The starting design was a 115-residue nanobody directed at a DUF433 domain-containing protein from an unclassified Acidobacteriota bacterium.

Target sequence: MSQATTTVPLSTDEAGVLRVAGTRVSLDSVIYAFLEGATPEEIAQAFPTLDLAAIYSVLGYYLQNRAEVEQYLEQRKVEREELRKEIESRFNPQGLRERLLARKNI

Starting nanobody: QVQLVESGGALVQPGGSLRLSCAASGFTVSNYNMRWYRQAPGKEREWVAGMSSLGGLTSYEDSVKGRFTISRDDARNTVYLQMNSLKPEDTAVYYCNVVVDRAYWGQGTQVTVSS

Predicted complex (target, then binder):
């Protein structure tokens, strides 16, 4: 039996961020704008690099796959937070200070 | 307990093929972004390929595009990396990665491409 294929105009990068193909606009931005009440036409005005047909395709995909897309958006929050913690631990002077103070208290 | 176990690394000739496996437990592979990384001796770990939790979309580092294919078997909760047309510069330890509540890594599997 054949596996279903995705026809939605999305692409992904190493960070796992899905973007509307050929643009820098994330799937997150389109979905959140829609959930805040924007029409597809209003989204096209807000993100002028987006094709209106692509916006309708992405929103249709969301409405047909709501649980999967919402799981993706939740994972995006977790991955973003994990990346933030990593950057802070390497470059945040406060984080370095806390580690040094912990060693003195041993 | 989230666990990742890589296997399938071997010594192969240039132009050869290998399939790496990443057996996962403690989470469902289709619900998370799954990634392959590699680390050659004396180099930083580099991203190789990824598969999105959403729609199974894939992406690849430029030097492996067209030669490597990431896939998964949801019934076995396992992710694969099919490596074709292997070159000496593909020699590295290959690691599977997922972020669930934090980043998790497997132990790695050694791939060596040499005549």

All structures and binding outcomes here were predicted computationally, not measured. Numbering runs sequentially along each chain rather than following an antibody scheme.

The nanobody sat across the target's N-terminal strands and a neighbouring helical surface. In CDR2, Leu54 nestled among target Leu18, Tyr61, Glu68, Val69 and Tyr72, Leu57 lay against Leu10 and Leu18, and Ser59 against Thr12. In CDR1, Tyr32 rested on target Gln75, Asn33 hydrogen-bonded to Glu79, and Arg35 joined a salt bridge to Glu79 with a hydrogen bond to the Ala15 backbone. Framework Trp47 covered target Glu14, while Val99 in CDR3 met Gln75, Val78 and Glu79.

## Mutant 1

With arginine in place of Gly55 and threonine in place of Ala103, the nanobody was predicted to come out ahead of the starting design. Gly55 had only grazed target Tyr61, whereas arginine lay against Tyr61 and Val8. In CDR3, threonine turned a faint contact with target Glu82 into backbone and side-chain hydrogen bonds. Either gain could have helped, and both substitutions were carried forward.

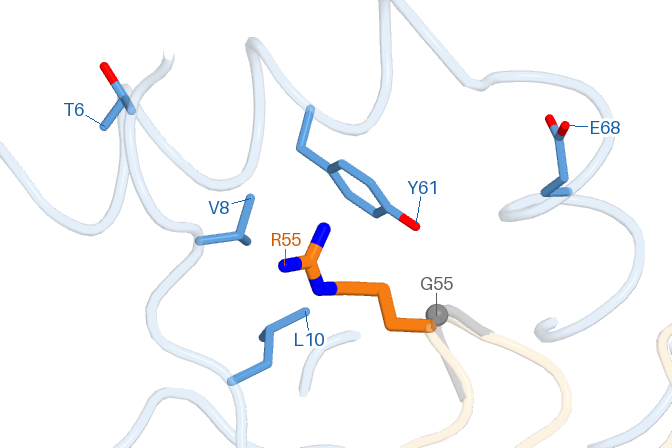
Arginine in place of Gly55 near target Val8, Leu10 and Tyr61, with the old side chain gray, the new one orange and the target's residues blue. Each close-up shows one of several predicted models, with close polar atoms joined by dashes; the description keeps to bonds found in a majority of the models.

## Mutant 2

This mutant had lysine in place of Asn31, phenylalanine in place of both Tyr32 and Leu54, and aspartate in place of Ser52. Its estimated affinity was far below that of the best design so far. The phenylalanines kept their predecessors' partners, Lys31 stayed peripheral, and Asp52 hydrogen-bonded to target Thr12. However, binder Leu57 came off target Leu10 and Leu18, possibly costing more than was gained.

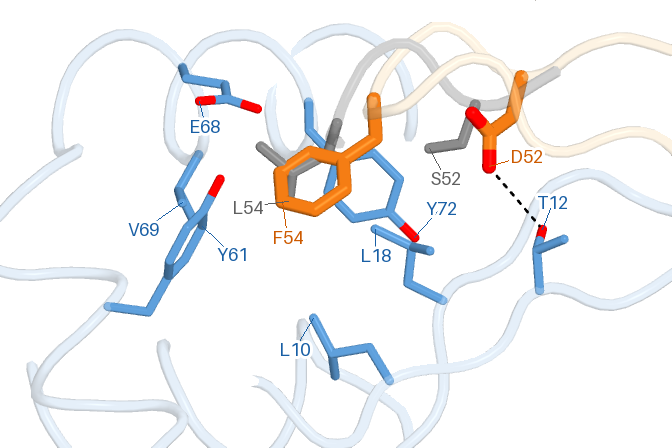
Phenylalanine in place of Leu54 and aspartate in place of Ser52, with target Thr12, Leu18, Tyr61 and Tyr72.

## Mutant 3

Introducing serine in place of both Asn31 and Leu57, tyrosine in place of Asp101 and lysine in place of Thr103 sharply lowered predicted affinity. Ser31 hydrogen-bonded to target Gln71, Lys103 traded Glu82 for a salt bridge with Glu86, and Tyr101 hardly engaged. Ser57 gave up leucine's packing on target Leu10, Ser11, Thr12 and Leu18, a plausible cause, though it was not isolated.

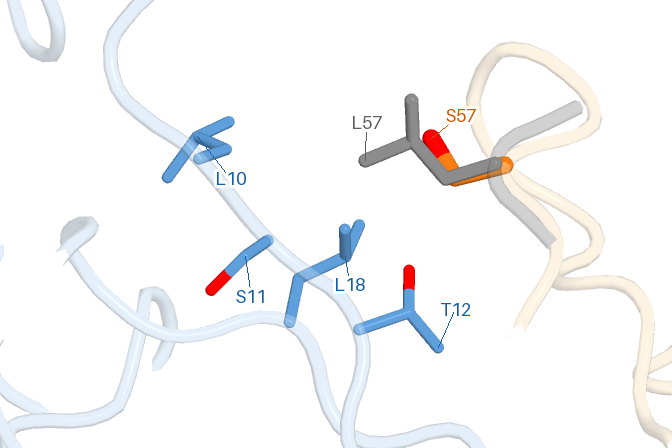
Serine in place of Leu57 beside target Leu10, Ser11, Thr12 and Leu18.

## Mutant 4

Proline in place of Val100 greatly weakened modelled binding and left no reliable pose. Valine had only brushed target Val78, so lost contact explains little. Proline restricts the backbone and may have distorted CDR3 beside binder Val99.

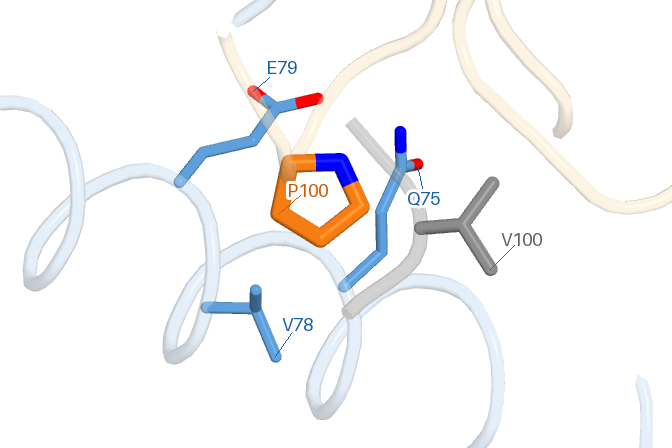
Proline in place of Val100, overlaid on the earlier pose near target Gln75, Val78 and Glu79.

## Mutant 5

A mutant with phenylalanine in place of Tyr32, aspartate in place of Ser52, leucine in place of Thr58 and glycine in place of Val99 was expected to fall far behind the best design so far. It could not be placed with confidence. Glycine removed the side chain that had covered target Val78, Glu79 and Glu82, but the other substitutions could also have contributed.

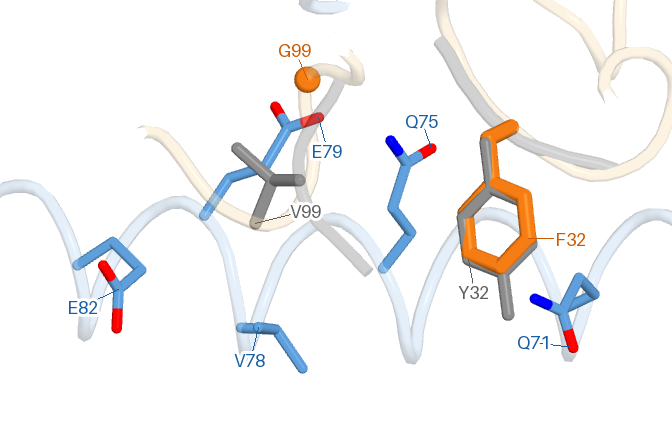
Glycine in place of Val99 and phenylalanine in place of Tyr32, overlaid on the earlier pose near target Gln75, Val78 and Glu79.

## Mutant 6

With arginine in place of Ser53, estimated affinity was lower than for the best design so far. Serine had scarcely reached target Tyr72. Arginine packed against Tyr72 and Gln71 and hydrogen-bonded to the latter, while binder Val100 gained a backbone hydrogen bond to Gln75. These added contacts do not explain the decline.

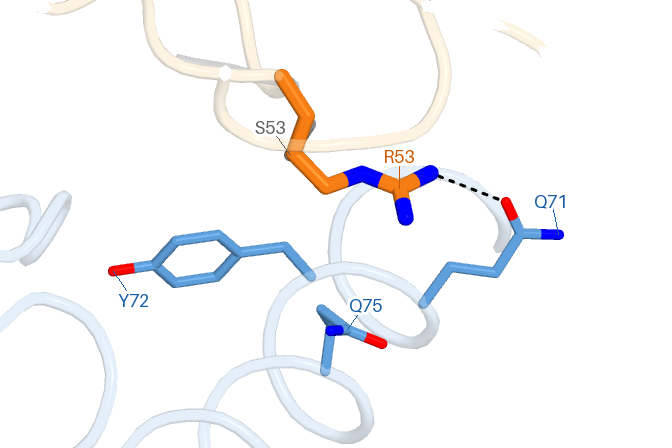
Arginine in place of Ser53 beside target Gln71, Tyr72 and Gln75.

## Mutant 7

Putting leucine in place of both Ser52 and Ser59, histidine in place of Thr58 and isoleucine in place of Val99 cut predicted affinity steeply. No dependable pose emerged. Leu59 lacked the hydroxyl available for serine's hydrogen bond to the target Asp13 backbone, and every new side chain was larger, so crowding was another possibility.

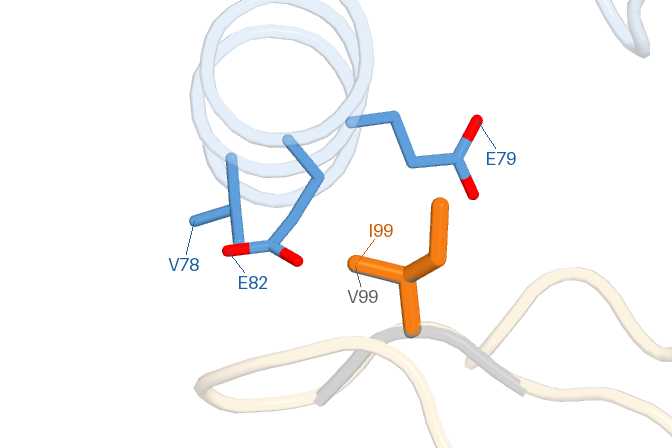
Isoleucine in place of Val99, overlaid on the earlier pose near target Val78, Glu79 and Glu82.

## Mutant 8

Proline in place of Ser53 with lysine in place of Leu54 severely weakened computed binding, leaving the pose uncertain. Leucine had occupied a largely hydrophobic pocket, where a charge would probably be costly to bury despite nearby target Glu68. Proline may also have bent CDR2.

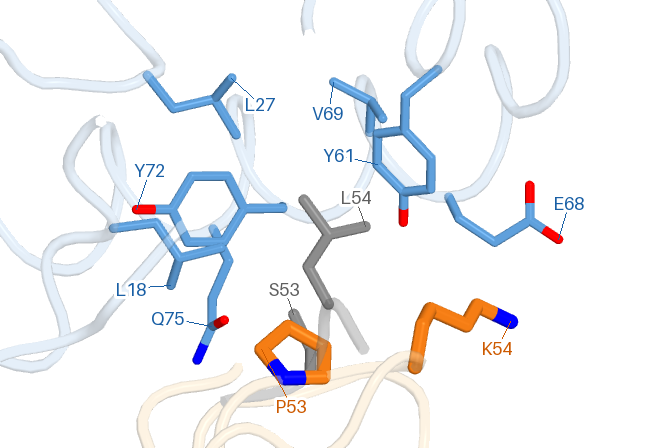
Lysine in place of Leu54 and proline in place of Ser53, overlaid on the earlier pose near target Leu18, Tyr61, Glu68 and Tyr72.

## Mutant 9

If tested, phenylalanine in place of Ser52 was expected to trail the best design so far by a wide margin. Serine had just skimmed target Leu18. The ring pressed on Thr12 and Gly16, and binder Ser59 gained a hydrogen bond to Thr12, but Leu57 lost target Ser11. A rigid ring may have been awkward beside these strands.

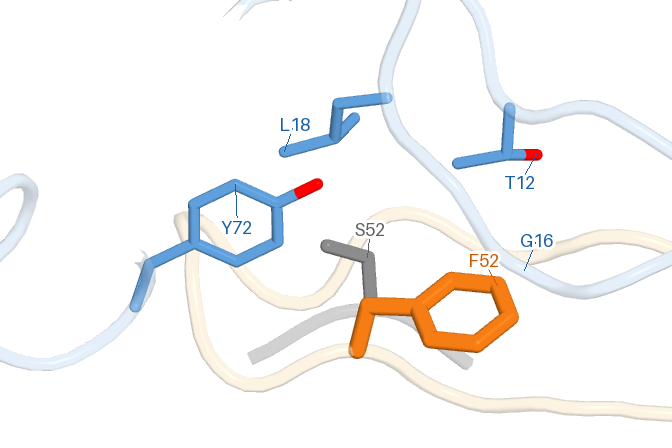
Phenylalanine in place of Ser52 among target Thr12, Gly16, Leu18 and Tyr72.

## Mutant 10

The mutant with asparagine in place of Thr58 and tryptophan in place of Asp101 had a much lower estimated affinity than the best design so far. Both positions remained marginal, 58 near target Thr12 and 101 near Val78 and Glu82. Binder Leu57 lost its packing on target Ser11 and Thr12, suggesting an indirect disturbance of CDR2.

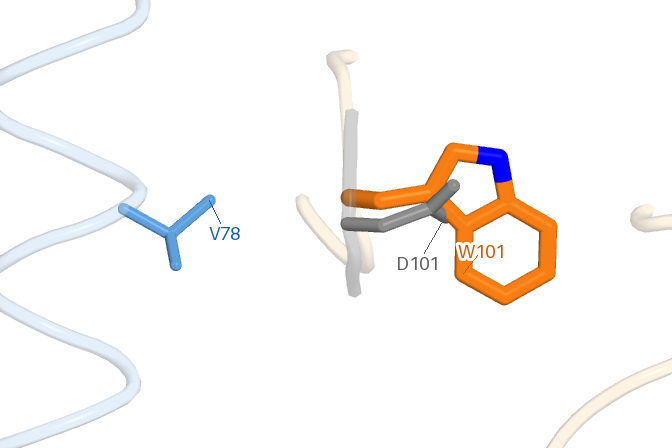
Tryptophan in place of Asp101 near target Val78.

## Mutant 11

Introducing aspartate in place of Ser59 and leucine in place of Thr103 kept predicted affinity about the same. Asp59 still lay on target Thr12 but lost the hydrogen bond to the Asp13 backbone. Leu103 exchanged hydrogen bonds to target Glu82 for packing on Glu86, and binder Asn33 settled against Glu79. Gains and losses may have balanced, and neither substitution was kept.

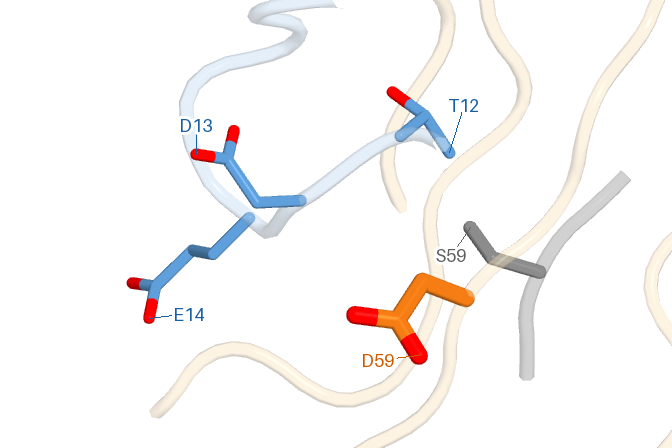
Aspartate in place of Ser59 beside target Thr12, Asp13 and Glu14.

## Mutant 12

Isoleucine in place of Ser52 with valine in place of Ser53 greatly weakened predicted binding. Both made fuller contact than the serines, Ile52 with target Gly16, Leu18 and Tyr72, and Val53 with Gln71 and Tyr72. Meanwhile binder Leu57 lost target Leu10, Ser11 and Leu18, so the branched side chains may have displaced more useful packing.

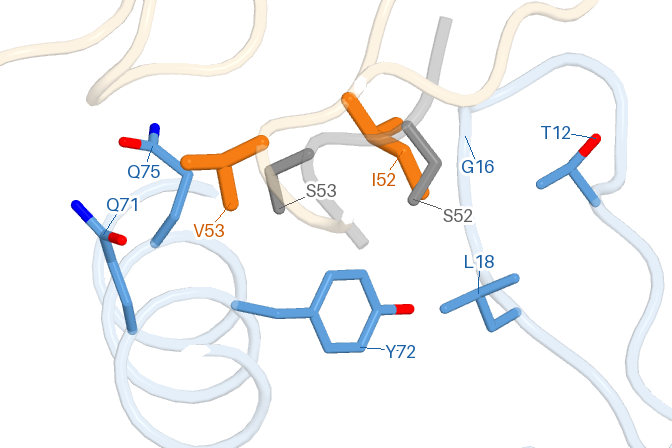
Isoleucine in place of Ser52 and valine in place of Ser53, with target Gly16, Leu18, Gln71 and Tyr72.

## Mutant 13

With tyrosine in place of Arg35, arginine in place of Ser53, glycine in place of Arg55 and alanine in place of Thr103, the nanobody was predicted to finish well behind the best design so far. Its placement was unreliable. The set undid mutant 1, repeated mutant 6 and removed the charge paired with target Glu79, leaving several possible causes.

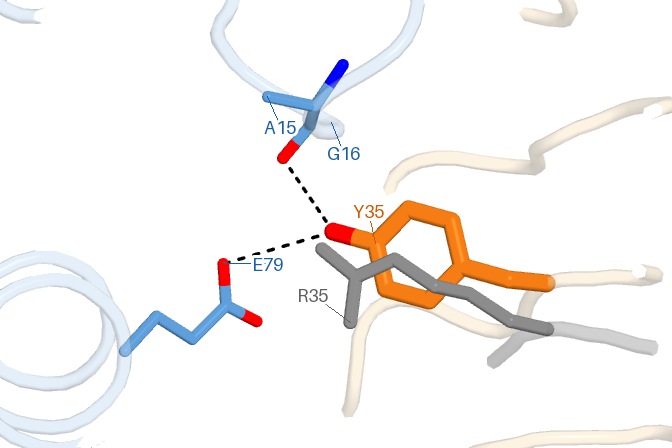
Tyrosine in place of Arg35 near target Ala15, Gly16 and Glu79.

## Mutant 14

For serine in place of Leu54, estimated affinity was far below that of the best design so far, with no convincing pose. A small polar side chain could hardly fill the space among target Leu18, Tyr61, Val69 and Tyr72. This lone substitution suggested that leucine was a hydrophobic anchor.

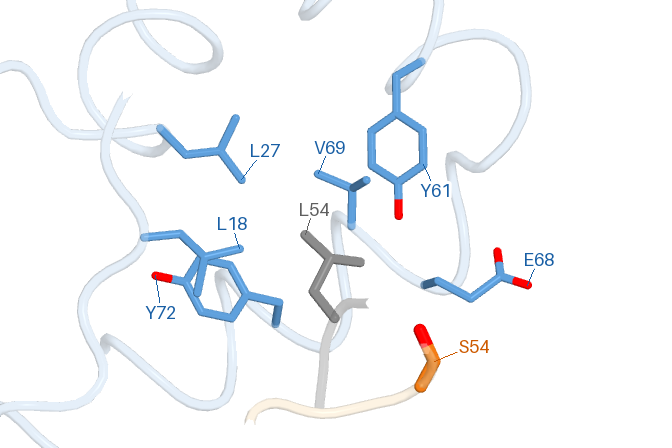
Serine in place of Leu54, overlaid on the earlier pose near target Leu18, Tyr61, Val69 and Tyr72.

## Mutant 15

Introducing leucine in place of Arg35 lowered predicted affinity drastically, and the complex could not be modelled confidently. Leucine could supply neither the salt bridge to target Glu79 nor the hydrogen bond to the Ala15 backbone. Arginine probably mattered because it linked that helix and loop.

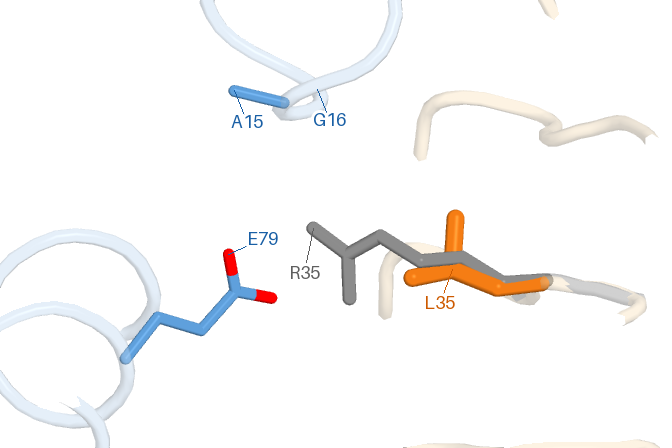
Leucine in place of Arg35, overlaid on the earlier pose near target Ala15, Gly16 and Glu79.

## Mutant 16

Glutamate in place of Ser52 strengthened predicted binding and was carried forward. Where serine had made only glancing contact, glutamate packed on target Thr12, Gly16 and Leu18, while binder Asn33 gained packing on Glu79. Leu57 kept its contacts, unlike in the posed mutants with aspartate, phenylalanine or isoleucine here. A long, flexible side chain perhaps filled the gap without disturbing its neighbours.

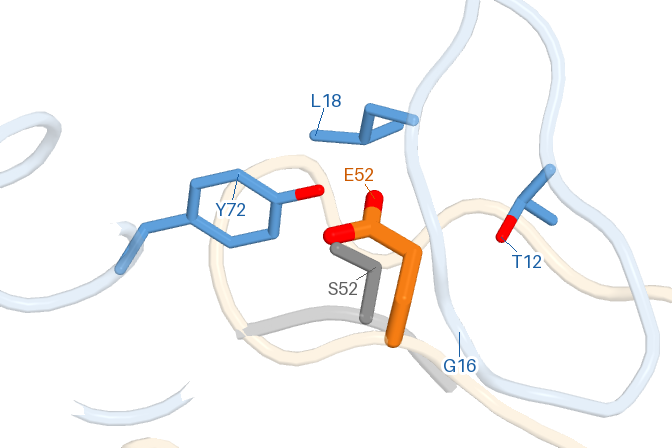
Glutamate in place of Ser52 among target Thr12, Gly16, Leu18 and Tyr72.

## Mutant 17

A mutant with isoleucine in place of Val29, serine in place of Glu52, leucine in place of Arg55 and aspartate in place of Ser59 was expected to come out ahead of the best design so far. Leu55 kept target Tyr61 and swapped Val8 for Leu10, a chemically reasonable hydrophobic match. Asp59 packed on target Thr12 and Asp13 without serine's hydrogen bond. Ser52 surrendered glutamate's packing, and Ile29 made no stable contact. All were carried forward, though none could be credited individually.

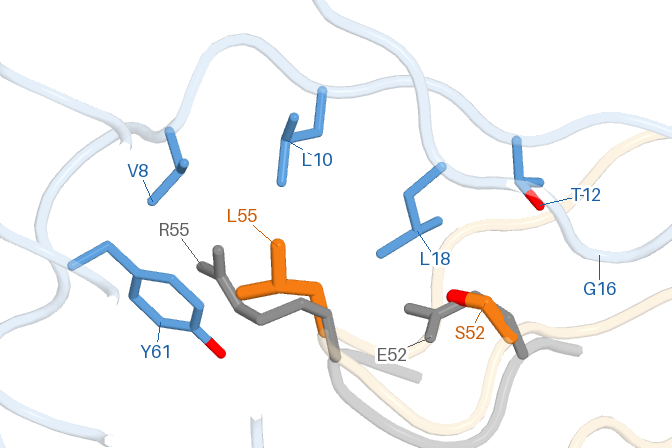
Leucine in place of Arg55 and serine in place of Glu52, with target Leu10, Thr12, Leu18 and Tyr61.

## Mutant 18

With tyrosine in place of Asn31, Leu54 and Asp59, plus serine in place of Tyr32, estimated affinity was far lower than for the best design so far. No trustworthy pose was found. Tyr54 may have overfilled leucine's pocket, while Ser32 removed the ring that had rested on target Gln75. The other tyrosines replaced residues touching target Gln71, Thr12 and Asp13, so the cause remained unresolved.

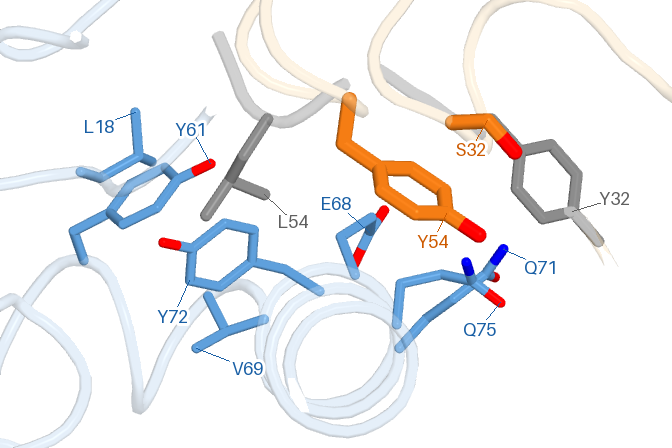
Tyrosine in place of Leu54 and serine in place of Tyr32, overlaid on the earlier pose near target Leu18, Tyr61, Tyr72 and Gln75.

## What the predictions favored

Mutant 17 was the best overall, with a confidently modelled interface and much stronger predicted binding than the start. It differed from the start by Ile29, Leu55, Asp59 and Thr103.

Final nanobody: QVQLVESGGALVQPGGSLRLSCAASGFTISNYNMRWYRQAPGKEREWVAGMSSLLGLTDYEDSVKGRFTISRDDARNTVYLQMNSLKPEDTAVYYCNVVVDRTYWGQGTQVTVSS

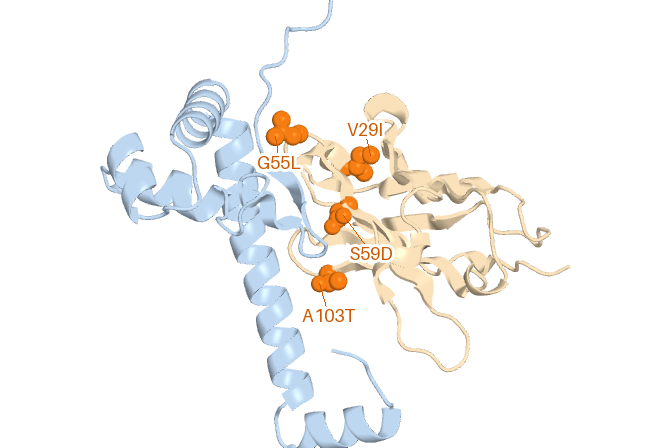
The final complex, with the target pale blue, the binder pale orange and side chains that differ from the start as orange spheres.

The predictions most clearly favored leucine at binder position 54, in the pocket around target Leu18, Tyr61 and Tyr72, and arginine at 35, bridging Glu79 and the Ala15 loop. They also favored keeping Leu57 against the target strands, since its packing slipped in several mutants with poor predicted binding.

Support was less direct for leucine at 55 against target Leu10 and Tyr61, tyrosine at 32 on Gln75, compact hydrophobic valine at 99 on Val78, and threonine at 103 hydrogen-bonding to Glu82. Serine or glutamate suited position 52, and serine or aspartate suited 59.

The predictions argued against shrinking Leu54, removing Arg35, or placing phenylalanine at 52, arginine at 53 or proline at 100. Extra contacts often accompanied weaker predicted binding, so the favored approach was to preserve the leucine packing and the arginine bridge before adding anything around them.